Client: My target is the bacterial enzyme dTDP-4-dehydrorhamnose 3,5-epimerase: MIFHDTPLAGAHLVELEKRGDDRGFFARFYCQREFEAAGLNPIFVQLNNSLTVQRGTLRGMHYQLPPAAEVKVVRCIQGALYDVIADLRPQSPTYGQWFGAELSAENRLMMYVPQGFCHGFVTLTDNAEALYMSSAFYSPDHERGIRYDDPWLGIEWPVELKELSEKDQRWPRYDPRSPDTKTLRDLP

My starting nanobody is: QVQLQESGGGLVQAGDSLRLSCAASGRTFSNYAMGWFRQAPGKEREFVAASGVLTYYADSVKGRFTISRNNAKNTVYLQMNSLKPEDTAVYYCVAALGAWPNGDTLPGNLKYWGQGTQVTVSS

Computed backbone of the complex, before any changes:
């Protein structure tokens, strides 16, 4: 795998190294040794698959607090989505900045999302499927979110939003003075 | 809202070099994949190069053209070497949300285009 730096500290776009011929290709999209050699989290404890039927559906922006903070590796295995991350670590040189990229079945790119980031996406096609790995188990007590249109983050979405859950509509705007922000200060 | 202003076009001879610049105005320049398209007389616009986290080139320009960017100056560049008459076109700077590895599919829905700069390569 090739790990491309993004504008956000510690976040990467992951490119597959394809091996193949006229029949097609083989590529690893996870390797514990390659992640470890790159200085990235080598251990994932949950793998999830989601299907989103309608184009223009938003999911996010989600994160979990320590000790349940997540590293995520996100892939689109059918269709396309615009994947967005934002750095919520107060000590980071990229605190409060966001980055987005198209992930698709065609480009096979993956997003490596460090702990202390929030994550979400909007679907660019019907029947988009996300496959992602997490370094932590789902923890309802540590689950947090930020509203998709939070003015401090200033995320721009490339398509008109057509659908999102009631839960995702009810996330608060980001508050840098929240006690939750203190728990993120120690994340590397 | 991103506004794009190209410069550096002109008339040159085959084999010459030319450098195009595109100045962008906008709060989130680093959030965009920046690229160049061109349109020759009587032809459709075609992809030339894109620079985001990954960099892509059209086959017709690989090895001759180099895209680069300076985020501090909000500027993207296209260095064009070994120019050919078939490179004659209006060159457009483009900013889009999203990136893709093959250059064929800039995400279609939120794009900004410059006014274009003419490049003419005489034999």
């Amino acid at each position: 795998m090739i790990f491309h730096d993004t504008p956000l500290a510690g976040a990467h776009l992951v490119e597959l190294e394809k091996r193949g011929d006229d029949r097609g290709f083989f590529a690893r999209f996870y390797c514990q040794r390659e992640f470890e050699a790159a200085g990235l989290n080598p251990i994932f404890v949950q793998l999830n698959n989601s299907l989103t039927v309608q184009r223009g559906t938003l999911r996010g922006m989600h994160y979990q607090l320590p000790p349940a903070a997540e590293v995520k590796v996100v892939r689109c295995i059918q269709g396309a989505l615009y994947d967005v991350i934002a750095d919520l670590r107060p000590q980071s040189p990229t605190y409060g900045q966001w980055f987005g990229a198209e992930l698709s079945a065609e480009n096979r790119l993956m997003m490596y999302v460090p702990q202390g980031f929030c994550h979400g996406f909007v679907t660019l096609t019907d029947n988009a499927e996300a496959l992602y790995m997490s370094s932590a188990f789902y923890s309802p007590d540590h689950e947090r979110g930020i509203r998709y249109d939070d003015p401090w983050l200033g995320i721009e979405w490339p398509v008109e939003l057509k659908e999102l859950s009631e839960k995702d509509q009810r996330w608060p705007r980001y508050d840098p003075r929240s006690p939750d922000t203190k728990t993120l200060r120690d994340l590397p | 809202q991103v506004q794009l202003q190209e410069s550096g076009g002109g008339l040159v001879q085959a084999g010459d070099s030319l450098r195009l610049s595109c100045a962008a105005s906008g709060r989130t320049f680093s959030n965009y994949a920046m690229g160049w398209f061109r349109q020759a007389p009587g032809k459709e616009r075609e992809f030339v190069a894109a620079s985001g986290v990954l960099t892509y080139y059209a086959d017709s320009v690989k090895g001759r053209f180099t895209i680069s960017r300076n985020n501090a100056k909000n500027t993207v560049y296209l260095q064009m070497n070994s120019l050919k008459p078939e490179d004659t076109a209006v060159y457009y700077c483009v900013a889009a949300l999203g990136a893709w590895p093959n250059g064929d599919t800039l995400p279609g829905n939120l794009k900004y285009w410059g006014q274009g700069t003419q490049v003419t390569v005489s034999s």

Where does it sit?

Consultant: On a patch of strands and loops. Numbering each chain sequentially, without an antibody scheme, the binder's CDR2 residues Val53 and Leu54 cover target His4, Thr6, Leu13, Phe99 and Leu109. In CDR1, Thr28 and Tyr32 hydrogen-bond to target Glu156, and Asn31 to the backbone of target Trp98. In CDR3, Leu97 lies against target Tyr82, Glu156 and Pro158, and Leu110 also meets that proline. These structures and all the outcomes are computed, so treat them as plausible estimates, not measurements.

Client: What happens with L54E+L97V?

Consultant: It scores far below the starting design, which remains our template, the design each round builds on. Binder Leu54 rests on target His4 and Leu109, but the mutant cannot be placed reliably, so its contacts are unknown. A charge on that greasy patch, or a shorter side chain at binder position 97, could be responsible.

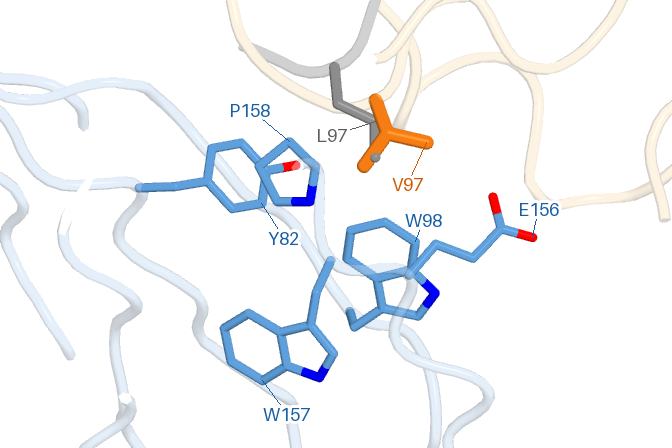
L97V near target Tyr82, Glu156 and Pro158, with the old side chain gray, the new one orange and target residues blue. Only one of the repeated predictions is pictured each time, with dashes for its possible hydrogen bonds; a bond that most other predictions lack is treated as absent in the text.

Client: And A33T+G98A?

Consultant: Predicted binding is improved, and this becomes the template. In CDR3, Gly98 only grazes target Tyr82 and Glu102, whereas Ala98 rests against target Pro158. Binder position 33 makes no lasting contact either way, and binder Asn31 loses its hydrogen bond. The added methyl at 98 may fill a small gap, but neither mutation is tested alone.

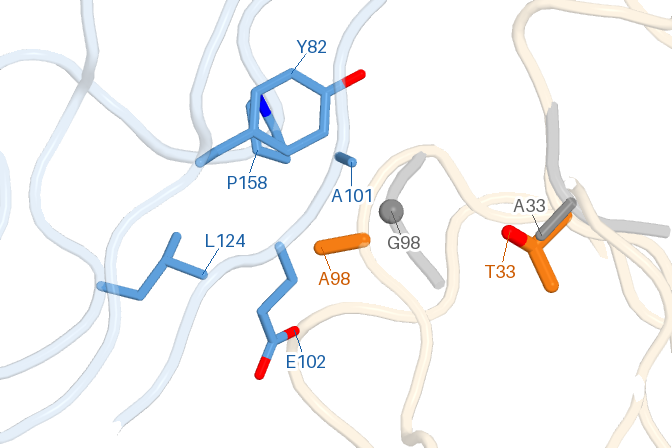
A33T+G98A, with target Tyr82, Glu102 and Pro158.

Client: What about V53Q+A98L?

Consultant: The modelled interaction gets much weaker. Binder Val53 sits on target Leu13 and Phe99, while Gln53 merely brushes Leu109, suggesting that a polar amide suits this hydrophobic spot poorly. Binder Leu98 reaches target Leu124 as well as Pro158, but the nanobody shifts. Its Leu54 leaves target His4, and its Arg27 loses the template's salt bridge to target Glu156.

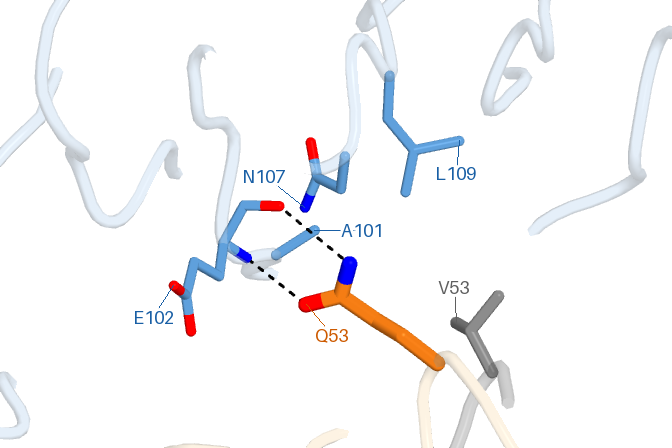
V53Q near target Glu102, Asn107 and Leu109, with the old binder overlaid on the new pose.

Client: How does S30A+L97F do?

Consultant: It scores far below the template. Ala30 in CDR1 gains a contact with target Pro7, and binder Phe97 meets the same residues as leucine. Elsewhere, binder Val53 gains target Thr6, binder Ala98 trades target Pro158 for Glu102, and the Arg27 salt bridge goes. The ring may be too bulky, though the contacts alone hardly explain so large a drop.

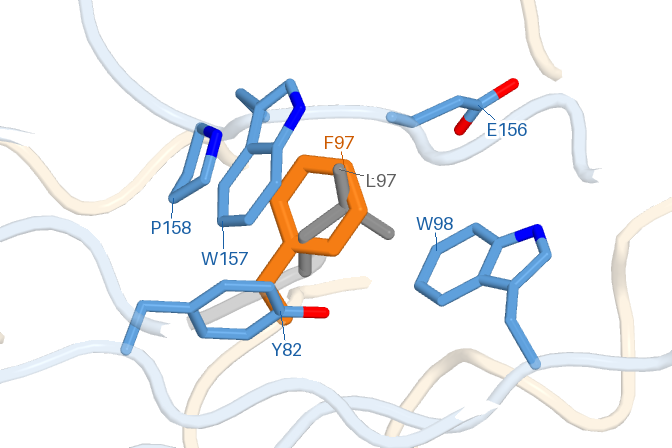
L97F among target Tyr82, Trp98, Glu156 and Pro158.

Client: What does R27W+K111N do?

Consultant: Predicted binding is reduced. Binder Trp27 cannot replace arginine's salt bridge to target Glu156 and finds no stable partner, while position 111 in CDR3 has none before or after. The nanobody also adopts a different pose. Both mutations remove a positive charge, which may matter at a site containing an acidic residue.

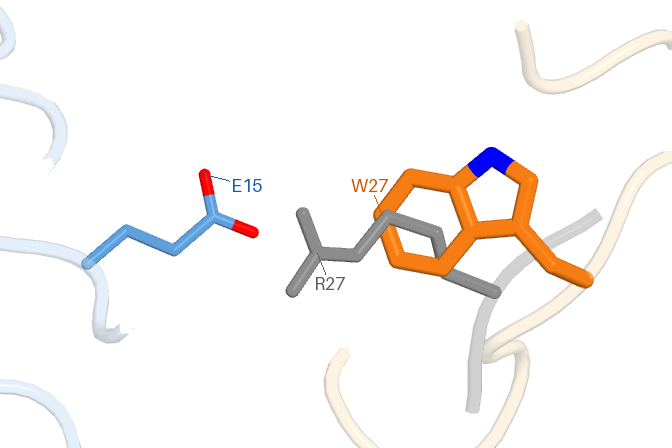
R27W near target Glu15, with the old binder overlaid on the new pose.

Client: And N31F+V53F?

Consultant: The modelled interaction is far weaker. Binder position 31 moves from target Trp98 to Lys18. Position 53 leaves target Leu13 and Phe99 for Ala80, Leu124 and Thr125, with a backbone hydrogen bond to Glu102. These new contacts belong to a different pose, perhaps because the original cannot accommodate one or both rings.

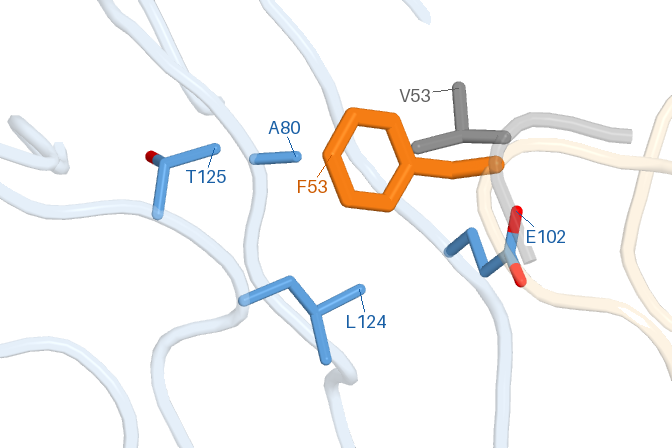
V53F near target Ala80, Glu102, Leu124 and Thr125, with the old binder overlaid on the new pose.

Client: What comes of S30M+D104G?

Consultant: Predicted binding is essentially unchanged, and the template stays. Neither position 30 in CDR1 nor 104 in CDR3 holds on to the target before or after, which probably explains the tolerance.

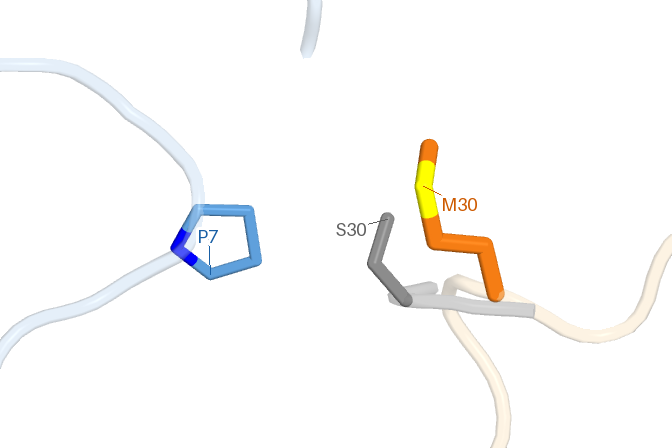
S30M beside target Pro7.

Client: How about L97R+N109W?

Consultant: It scores far below the template. Binder Arg97 gives up leucine's place on target Tyr82, Glu156 and Pro158 and only skims Trp98. Binder position 109, previously marginal, now lays its tryptophan against target Glu156, Trp157 and Pro158. In the shifted pose, binder Ala99 gains a backbone hydrogen bond to target Gly100, but CDR1 loses links to Glu156 and Trp98. The gains apparently cannot replace the original anchors.

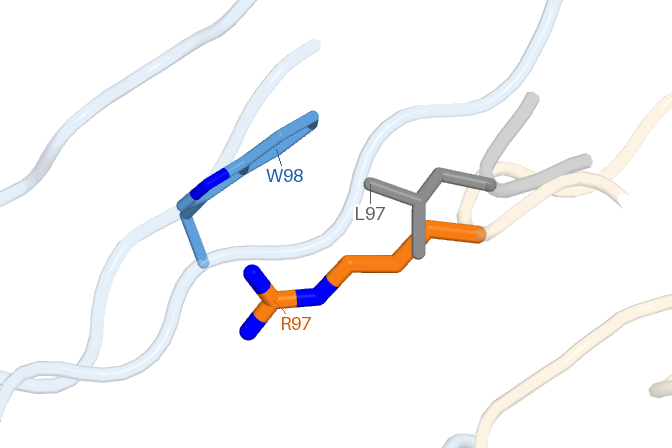
L97R near target Trp98, with the old binder overlaid on the new pose.

Client: And the round with R27Y+P101N?

Consultant: The modelled interaction gets weaker. Binder Tyr27 loses the salt bridge, and Asn101 in CDR3 loses proline's contact with target Asn107. The pose shifts and binder Ala98 slides from target Pro158 to Glu102. New hydrogen bonds, from binder Leu97's backbone to target Tyr82 and binder Tyr112 to target Glu156, seem insufficient to compensate.

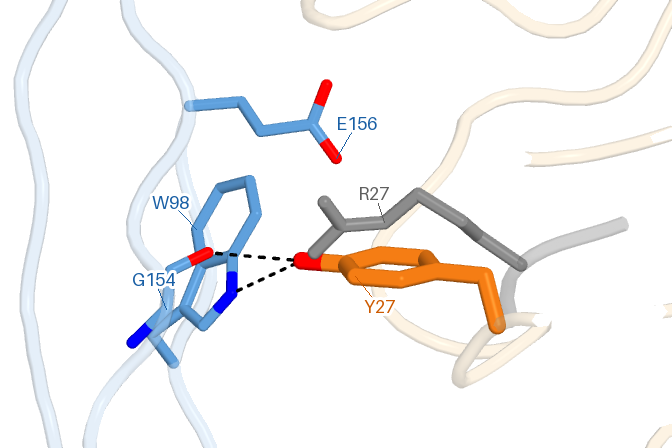
R27Y with target Trp98, Gly154 and Glu156.

Client: What about Y56N alone?

Consultant: Predicted binding is reduced. Tyr56 in CDR2 only grazes target Leu109, and Asn56 has no consistent contact. Binder Ala98 also loses target Pro158, so the tyrosine may help seat the nanobody indirectly.

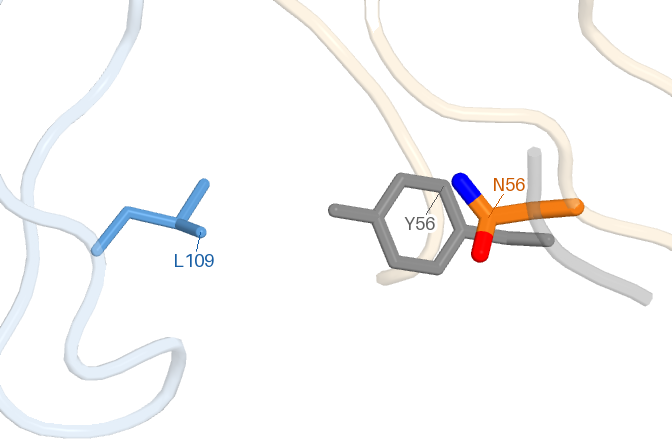
Y56N beside target Leu109.

Client: How does L54Y+K111Y fare?

Consultant: It scores far below the template. Binder Leu54 nestles among target His4, Leu13 and Leu109, while binder Lys111 has no regular partner. The mutant yields no trustworthy pose to compare. Burying a hydroxyl at 54 could be costly, but the change at 111 may contribute too.

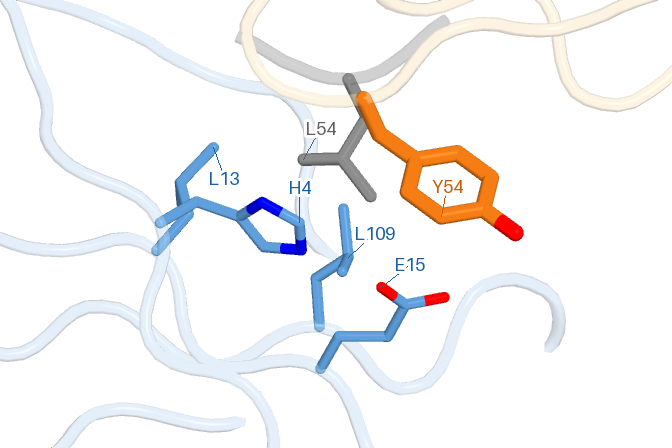
L54Y overlaid on the earlier pose, with target His4, Leu13, Glu15 and Leu109.

Client: And N31R+L54F?

Consultant: The modelled interaction gets stronger, and both mutations enter the template. Binder Arg31 keeps the contact with target Trp98 and restores a hydrogen bond to its backbone. Binder Phe54 meets the same residues as leucine, perhaps covering them more fully. The pose shifts, giving up the Arg27 salt bridge and Ala98's contact with target Pro158. In exchange, binder Leu106 reaches that proline, binder Leu97's backbone hydrogen-bonds to target Tyr82, and binder Tyr112 to target Glu156.

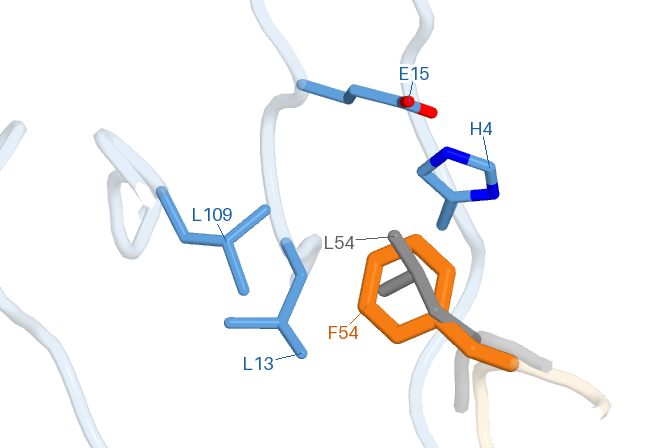
L54F among target His4, Leu13, Glu15 and Leu109.

Client: What does W100F do?

Consultant: It scores above the template and replaces it. Neither Trp100 nor Phe100 in CDR3 makes a persistent target contact, so the contacts don't explain the gain. A smaller ring might let the loop settle more easily.

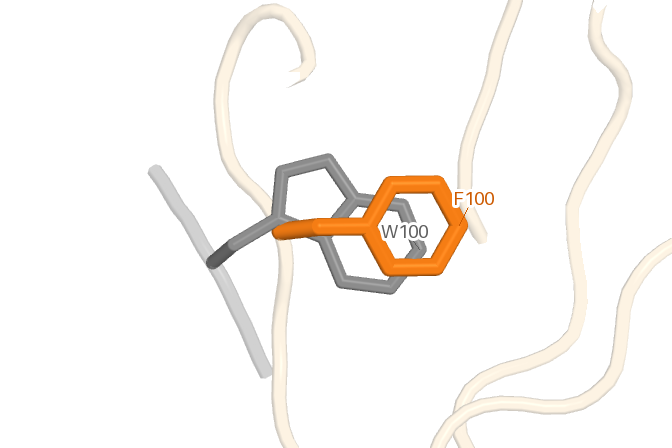
W100F, with no target residue close enough to draw.

Client: And T28S+A96G?

Consultant: Predicted binding is reduced. In this template, neither binder position engages the target directly, nor do the replacements, yet binder Leu106 loses target Pro158. Each mutation removes a methyl group, which may loosen the support for the loops.

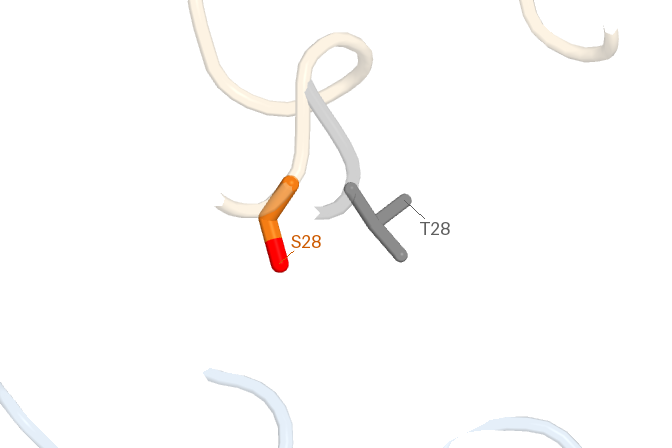
T28S, with no target residue close enough to draw.

Client: What happens with F54L?

Consultant: The modelled interaction gets much weaker, so Phe54 stays. Binder Leu54 still meets target His4 and Leu109 and adds Glu15, but the pose shifts. The Arg27 salt bridge returns and binder Ala99 bonds to target Glu102, while binder Leu97 loses its hydrogen bond to target Tyr82, Ala98 leaves that ring, and Leu106 leaves target Pro158. This lone reversal shows that Phe54 matters here, possibly by holding a pose that suits CDR3.

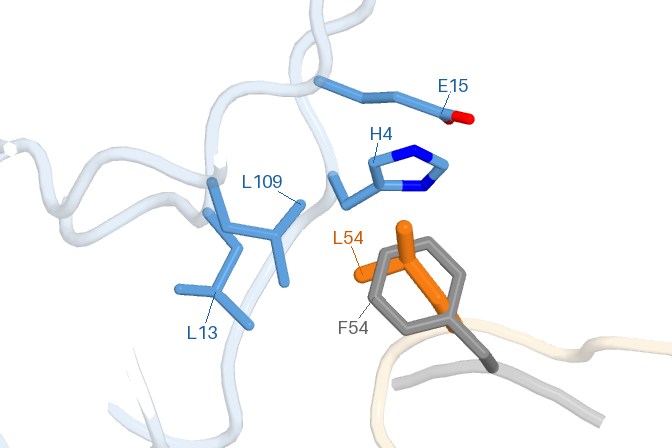
F54L among target His4, Leu13, Glu15 and Leu109.

Client: Which design comes out best overall?

Consultant: The one carrying N31R+A33T+L54F+G98A+W100F, which scores far above the start and has a confidently predicted interface: QVQLQESGGGLVQAGDSLRLSCAASGRTFSRYTMGWFRQAPGKEREFVAASGVFTYYADSVKGRFTISRNNAKNTVYLQMNSLKPEDTAVYYCVAALAAFPNGDTLPGNLKYWGQGTQVTVSS

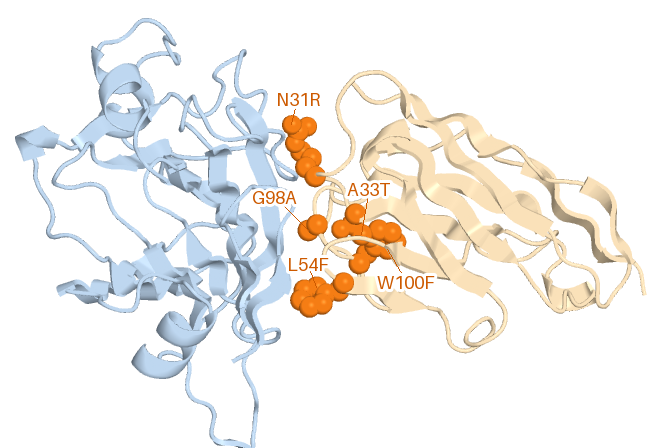
The final complex, with the target pale blue, the binder pale orange and side chains that differ from the start as orange spheres.

Client: So what does this target want from a binder?

Consultant: The predictions favor hydrophobic side chains of particular sizes on two patches. In CDR2, compact Val53 and aromatic Phe54 cover target His4, Leu13, Phe99 and Leu109. In CDR3, Leu97, small Ala98 and Leu106 cover the surface around target Tyr82 and Pro158. Polar groups complete the fit: binder Arg31 bonds to the backbone of target Trp98, while target Glu156 takes hydrogen bonds from binder Tyr32 and Tyr112 and a salt bridge from Lys111. Binder Tyr56 and Phe100 are also preferred, despite little direct contact.

The predictions disfavor binders with Gln or Phe at 53, Glu or Tyr at 54, Val, Phe or Arg at 97, Leu at 98, or Trp or Tyr at 27, though each comes with a second mutation that may share the blame. Above all, they favor keeping both patches seated together, since new contacts often fail to make up for displaced ones.